Q: The target is single-stranded DNA-binding protein: MTTPITIVGALGADPEIRFTPSGKAVASFQVAVNKRRKDQSGNWVDDGADWHSVQAWGTLAENVAESLTKGIRVVVTGRLESREWEDREGNRRTSWEITAQAVGVDLSFATATVTRNQRADEQRRPAQQARPTRQDARQEPPADPWANAQSEAPF

The starting binder is: SPEEEYERRQVRYPAELLYRIHRRRGGKLSYEEMAEAFRKAFKYLPKRYARYLEEYLRELKRQ

Predicted complex (target, then binder):
Amino acid sequence: MTTPITIVGALGADPEIRFTPSGKAVASFQVAVNKRRKDQSGNWVDDGADWHSVQAWGTLAENVAESLTKGIRVVVTGRLESREWEDREGNRRTSWEITAQAVGVDLSFATATVTRNQRADEQRRPAQQARPTRQDARQEPPADPWANAQSEAPF
Amino acid sequence: SPEEEYERRQVRYPAELLYRIHRRRGGKLSYEEMAEAFRKAFKYLPKRYARYLEEYLRELKRQ
């Protein structure tokens, strides 16, 4: 069970998008959540920002990459996950990331135009299908070209 | 070959998406900028997919 989280903030840079060997999109971006505090006079002042690394997958990733750029404010809801890794010096490090379940534009200071995604039969996106199987009855079905990367070293 | 046609179709959708993203971010229609964007997005894919992406870039250039 992972920790649910919701954040509201601004993108620090344009999202980066990449594609897995199976063809699934992954978008990565950072969101700055500004902090405020009351000073001794009762005024709200800036208190820095918390930075959150966010990943989105699949169609959400595609829509994020196409819709959002640096500075756009968003609401992100998803799961807060930790990853452990070892730096170049051998030290154990923990990184925290949000795996987004939904991303919305924060309309507190802007308006937006929404375009509905086309139906799957109208998209140029390939259907989820195995690589074309050809005709040798003795052969195992060919793997999806993207799925072959699962058995290859570079992932 | 039929396998190559399948692979070209699998690459075309992501390539079209990357083109739209690049343009919406103010990117130029330079071959070099587009090729770099594609290389970053497809960094972990087999090298033969780079040829398919180059074919798509040449199509865009002719439009």

A: Every structure and effect on binding here is computed, so each is presumably a reasonable guess, but none is a measurement.

Q: What does Val11Ile do in the binder's first helix?

A: Predicted affinity is essentially unchanged. Neither valine nor the slightly larger isoleucine keeps a steady contact with the target. The starting sequence remains the working design.

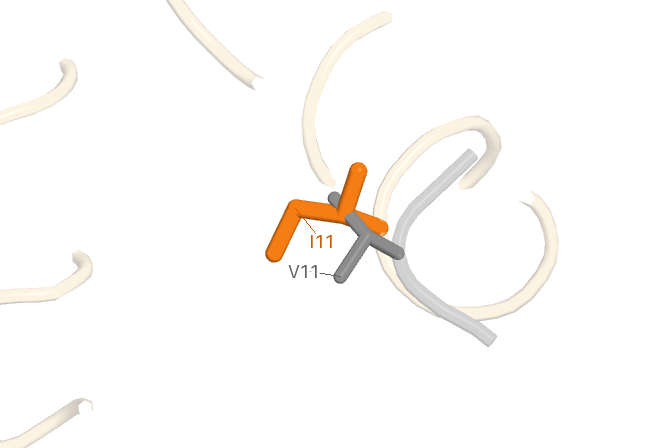
Val11Ile, with the old side chain gray and the new one orange; target residues, blue in close-ups, are too distant to appear here. In every panel, a dashed line is a polar contact in that particular model; the description keeps to bonds found in a majority of the models.

Q: What about Leu17Phe + Leu45Arg?

A: Predicted affinity is far lower. Binder Leu17, in the first helix, lies against target Phe19, Glu62 and Glu66, while Leu45, in a binder loop, meets target Pro21. The variant has no reliable placement, and neither change can be blamed alone.

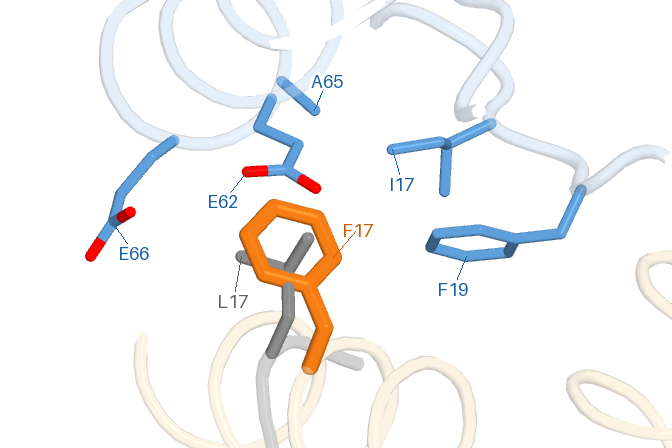
Leu17Phe beside target Ile17, Phe19, Glu62, Ala65 and Glu66.

Q: How does Gln10Glu + Ile21Trp fare?

A: The modelled interface deteriorates sharply, leaving no trustworthy pose. In the first helix, binder Gln10 only grazes target Pro126, whereas Ile21 nestles among target Ile17, Ala65 and Glu66. Tryptophan may be too bulky there, though this trial does not isolate it.

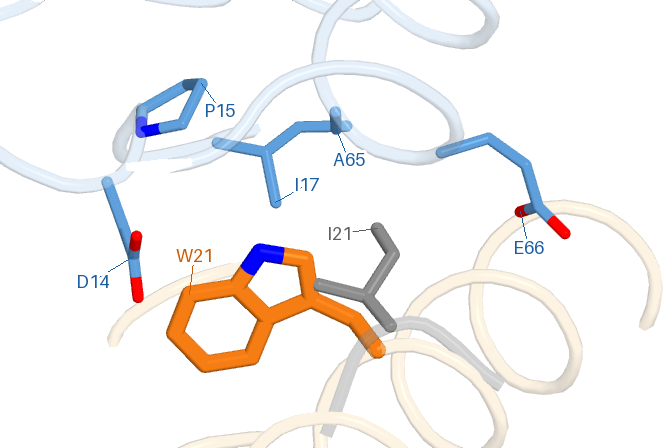
Ile21Trp with target Asp14, Pro15, Ile17, Ala65 and Glu66.

Q: And Leu17Gln + Arg24Leu?

A: This pair gives much lower predicted affinity and an uncertain placement. The binder gives up both the nonpolar Leu17 and the Arg24 charge that pairs with target Glu66. Either loss could matter.

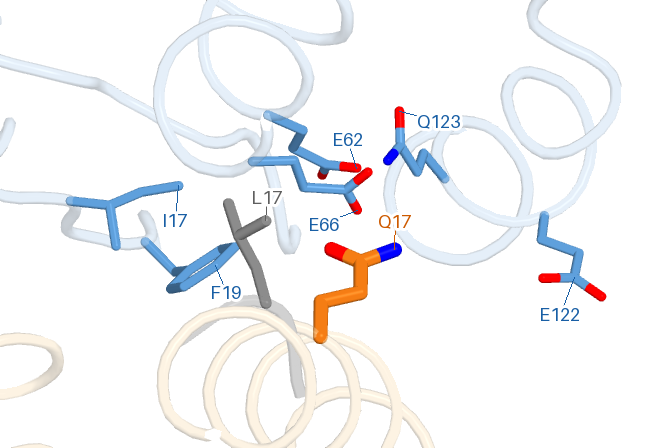
Leu17Gln near target Ile17, Phe19, Glu62 and Glu66.

Q: What happens with Tyr6Ile + Glu7Asp, early in the first helix?

A: The modelled interface deteriorates. Binder Tyr6 hydrogen-bonds to the backbone of target Gln129 and rests on target Arg131 and Pro132, while binder Glu7 has no steady partner. Neither replacement holds a contact, and the pose shifts, perhaps because the tyrosine is gone.

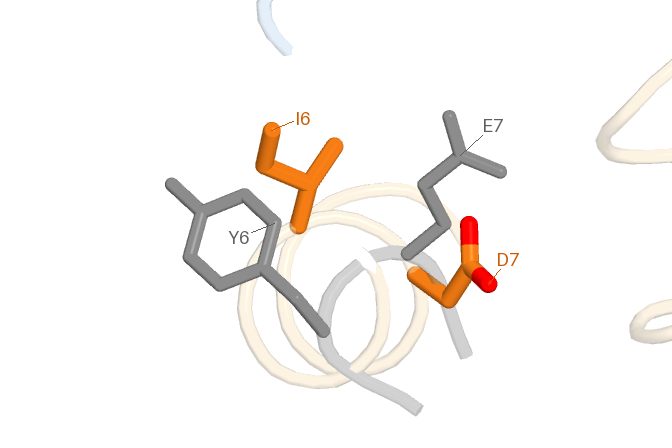
Tyr6Ile + Glu7Asp, with the old binder overlaid on the new pose.

Q: What comes of Val11Ile + Pro14Met?

A: Predicted affinity is higher, and both changes enter the working design. Binder Pro14 touches target Phe19; methionine keeps that contact and also reaches target Gly23. Ile11 still has no partner and was neutral alone, so methionine probably supplies the gain, through longer reach or by removing a proline from the helix.

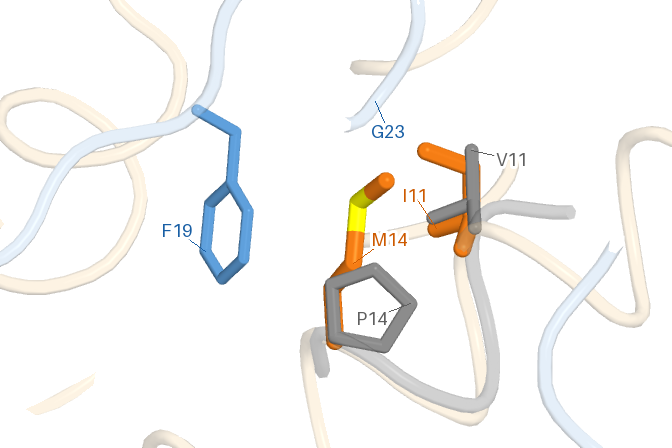
Val11Ile + Pro14Met with target Phe19 and Gly23.

Q: How about Lys47Arg in the third helix?

A: The modelled interface is about as good as before, so the change is not kept. Both side chains are positive, and neither steadily engages the target.

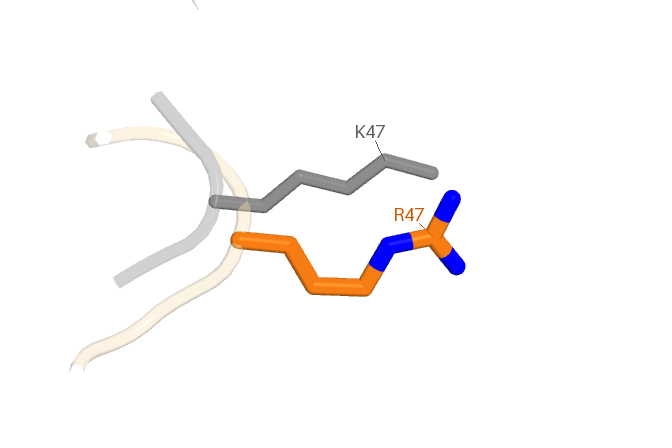
Lys47Arg, with no target residue close enough to show.

Q: What does Met14Phe do?

A: Predicted affinity holds level, and methionine stays. The ring meets the same target residues, Phe19 and Gly23. Binder Leu17 and Leu45 pick up contacts with target Phe19, and Leu45 with target Thr20, without evident benefit.

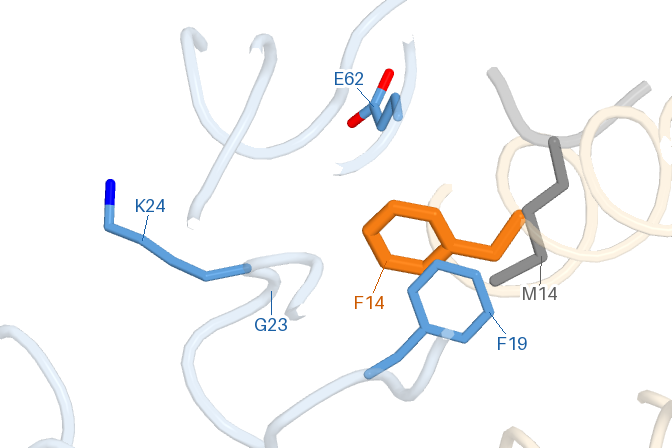
Met14Phe among target Phe19, Gly23, Lys24 and Glu62.

Q: And Leu17Phe by itself?

A: Predicted affinity is lower. In the working design, Leu17 lies against target Glu62 and Glu66. Phenylalanine touches target Ile17, Phe19, Glu62 and Ala65, but the pose shifts and binder Ile21 loses target Ile17. The larger ring may make its contacts at its neighbour's expense.

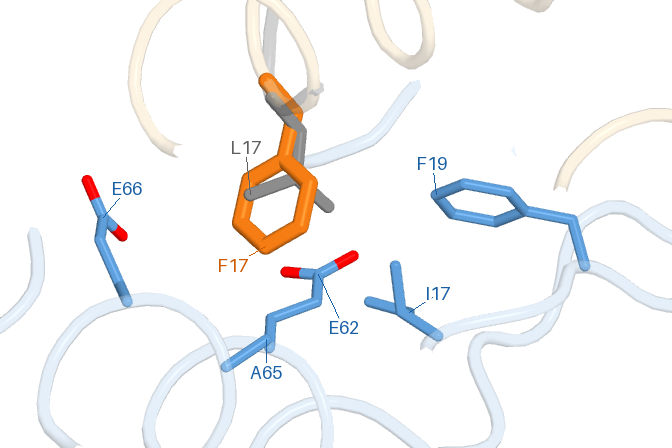
Leu17Phe near target Ile17, Phe19, Glu62 and Ala65, with the old binder overlaid on the new pose.

Q: What follows from Leu17Lys + Arg20Glu?

A: The modelled interface deteriorates. Binder Lys17 still touches target Glu62 and forms a salt bridge with target Glu66, but the bridges from binder Arg20 and Arg24 to that glutamate both disappear. The new Glu20 hardly reaches it, plausibly because like charges repel.

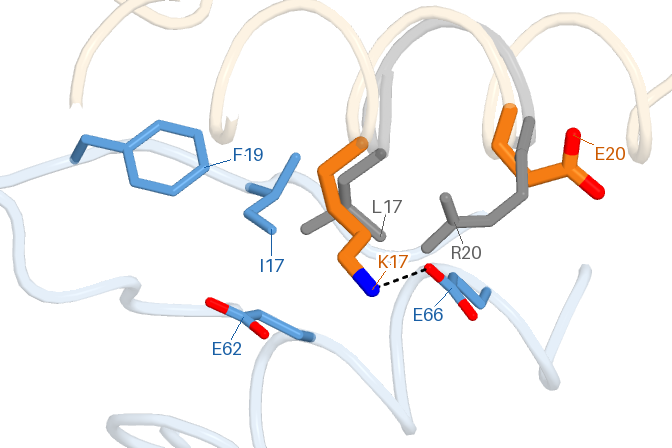
Leu17Lys + Arg20Glu with target Ile17, Phe19, Glu62 and Glu66.

Q: How does Arg25Lys, in the same helix, compare?

A: It lowers predicted affinity despite keeping the charge. Binder Arg25 rests on target Asp14 and Pro15 and hydrogen-bonds to the target backbone at Pro15 and Ala65. Lysine contacts only Asp14, forming a salt bridge. Arginine's broad head, with several hydrogen-bond donors, seems better suited to those backbone oxygens.

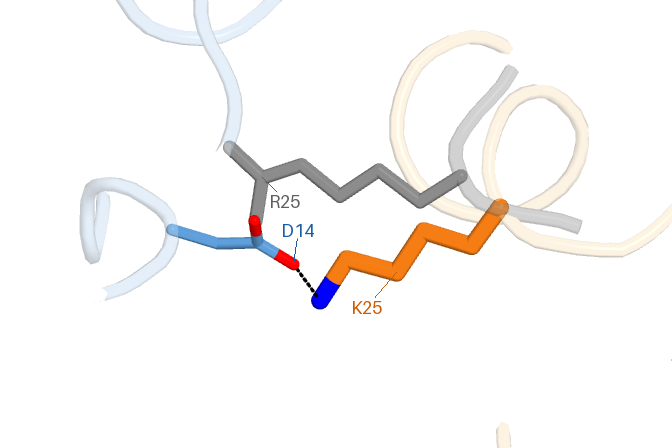
Arg25Lys beside target Asp14, with the old binder overlaid on the new pose.

Q: What about Ala41Asp in the second helix?

A: Predicted affinity hardly moves, and alanine is retained. Binder Ala41 touches target Phe19 and shares a backbone hydrogen bond with it; aspartate has no steady contact. As the pose shifts, binder Phe38 and Leu45 meet that ring while Phe42 leaves it, which may balance out.

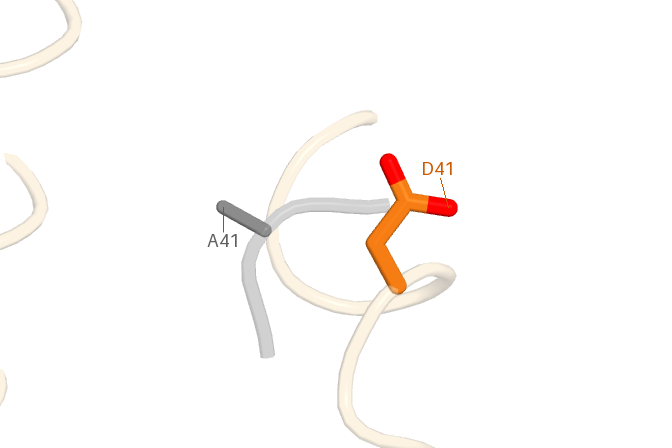
Ala41Asp, with the old binder superimposed on the new pose.

Q: And Arg48Asn in the third helix?

A: The modelled interface comes out much the same, so the working design stands. Neither side chain has a lasting target contact, although the pose shifts and binder Leu17 gains target Phe19.

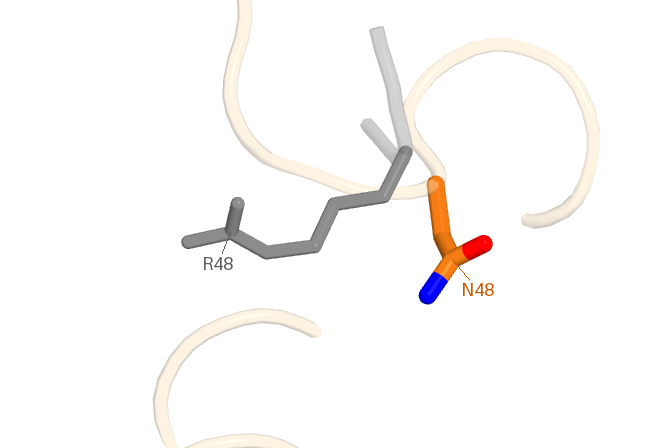
Arg48Asn, with the old binder superimposed on the new pose.

Q: What does Phe42Met do in the second helix?

A: The modelled interface improves greatly, and the change joins the working design. Binder Phe42 sits against target Phe19, which methionine only brushes. Binder Leu45 now packs against that ring while Ala41 stops doing so, and binder Arg25 loses its packing against target Pro15. A flexible side chain may let the surfaces settle better, but these contacts do not explain so large a gain.

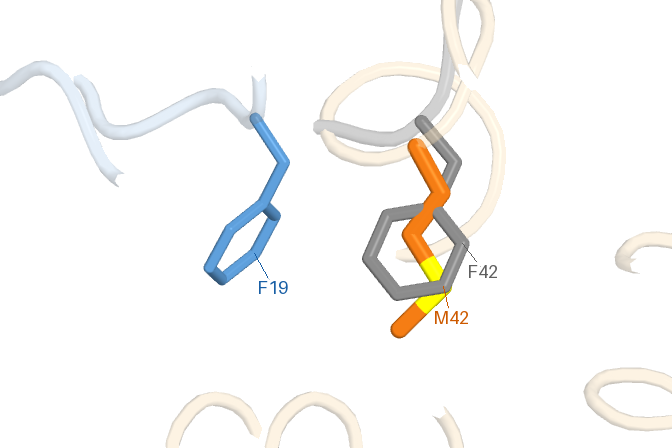
Phe42Met next to target Phe19.

Q: How does Met14Gln fare?

A: Predicted affinity is about equal, and Met14 is kept. Glutamine still touches target Phe19 and replaces packing against target Gly23 with a hydrogen bond to its backbone. Binder Met42 also makes fuller contact with Phe19. Position 14 apparently accepts polar and nonpolar side chains with enough reach.

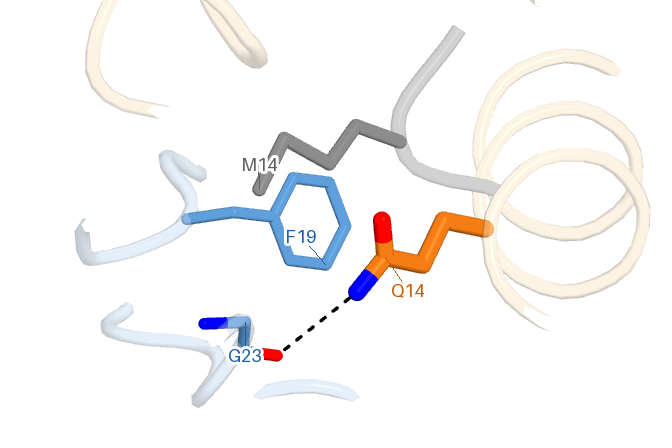
Met14Gln with target Phe19 and Gly23.

Q: What is the effect of Ile21Lys?

A: Predicted affinity is far lower. Lysine retains isoleucine's contacts with target Ile17 and Ala65 but loses Glu66, and the pose shifts. Binder Arg24 trades its salt bridge with target Glu66 for a backbone hydrogen bond, while binder Arg25 trades its backbone bonds for a bridge to target Asp14. A long, charged side chain seems to unsettle this whole patch.

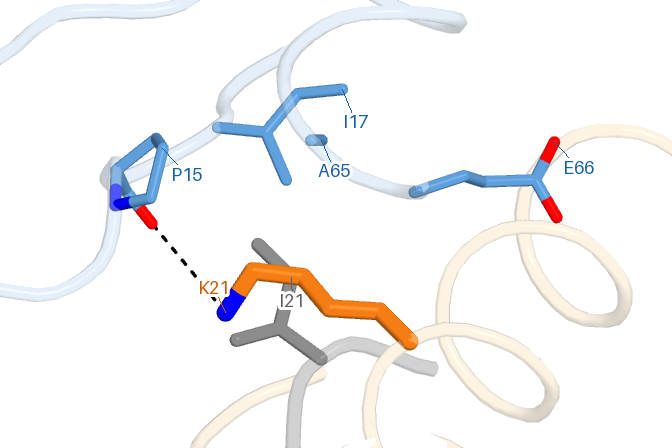
Ile21Lys among target Pro15, Ile17, Ala65 and Glu66.

Q: And Leu45Gln in the loop?

A: The modelled interface deteriorates. Binder Leu45 rests on target Phe19, whereas glutamine hydrogen-bonds to the backbone of target Thr20. Binder Arg25 and Ala41 regain packing against target Pro15 and Phe19, respectively, but this apparently cannot replace leucine's nonpolar contact.

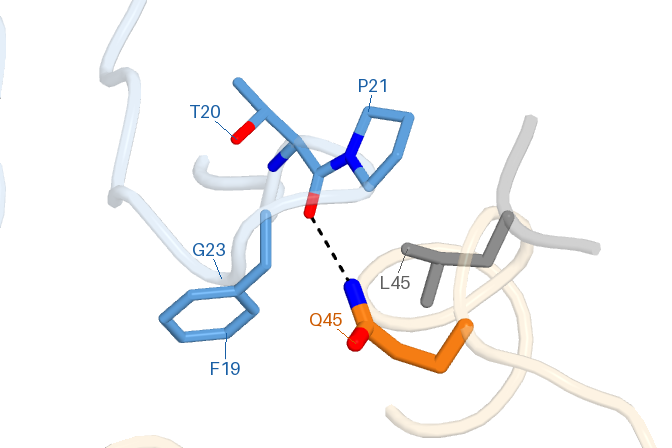
Leu45Gln near target Phe19, Thr20, Pro21 and Gly23.

Q: What happens with Ala41Lys + Tyr44Phe?

A: Together they lower predicted affinity. Binder Lys41 exchanges alanine's backbone bond to target Phe19 for a salt bridge with target Glu16, plus packing and a backbone bond at target Ile17. In the binder loop, Tyr44 rests on target Pro21, while phenylalanine only skims it and Phe19. Binder Arg24 also loses its bridge to target Glu66, and Leu45 leaves target Phe19. These losses may outweigh the gains, but the two changes cannot be separated.

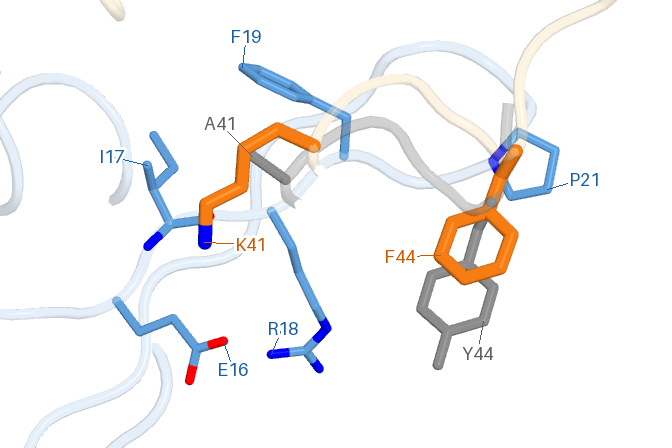
Ala41Lys + Tyr44Phe with target Glu16, Ile17, Arg18, Phe19 and Pro21.

Q: What does Arg20His do?

A: The modelled interface deteriorates severely. Binder Arg20 lies along target Glu66 and forms a salt bridge with it; with histidine, no dependable pose emerges. Being shorter and mostly uncharged at neutral pH, histidine probably cannot maintain that pairing.

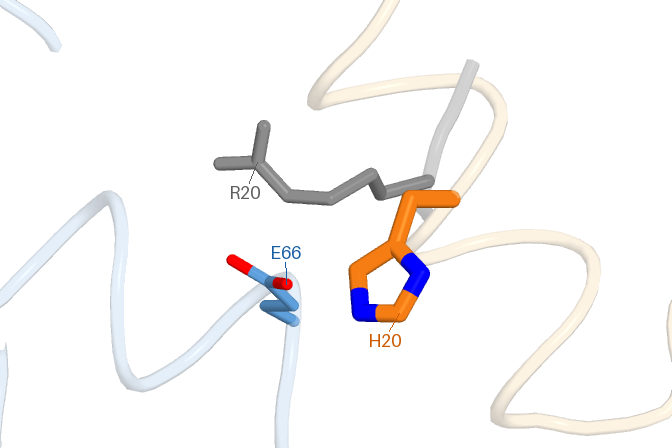
Arg20His beside target Glu66, with the variant placed on the earlier design's pose.

Q: Which design is best overall?

A: The one carrying Val11Ile + Pro14Met + Phe42Met, whose modelled interface is confident and whose predicted affinity is far higher than at the start. Its sequence is: SPEEEYERRQIRYMAELLYRIHRRRGGKLSYEEMAEAFRKAMKYLPKRYARYLEEYLRELKRQ

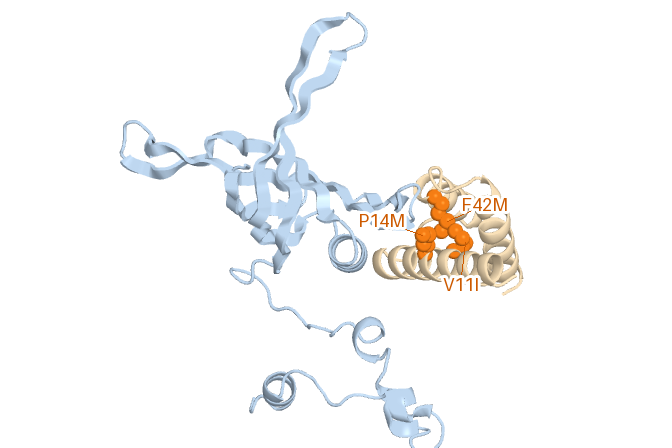
The final complex, with the target pale blue, the binder pale orange and the side chains changed by Val11Ile + Pro14Met + Phe42Met as orange spheres.

Q: What does this target want from a binder?

A: The predictions favor nonpolar packing around target Phe19, supplied by binder Met14, Leu18 and Leu45, with binder Tyr44 against target Pro21. At binder position 14, methionine, phenylalanine and glutamine do similarly well. Methionine is strongly preferred to phenylalanine at 42, and leucine beats glutamine at 45.

Along the binder's first helix, they favor arginines at 20 and 24 to pair with target Glu66, and at 25 to bond with the target backbone. Medium-sized aliphatic side chains suit binder positions 17 and 21, with Leu17 joining Tyr13 at target Glu62, and Ile21 fitting among target Ile17, Ala65 and Glu66.

They disfavor bulky rings or polar side chains at binder positions 17 and 21, and replacing those arginines, though some of that evidence comes from paired changes. The changes at binder positions 11, 47 and 48, which lack steady target contacts, make little predicted difference.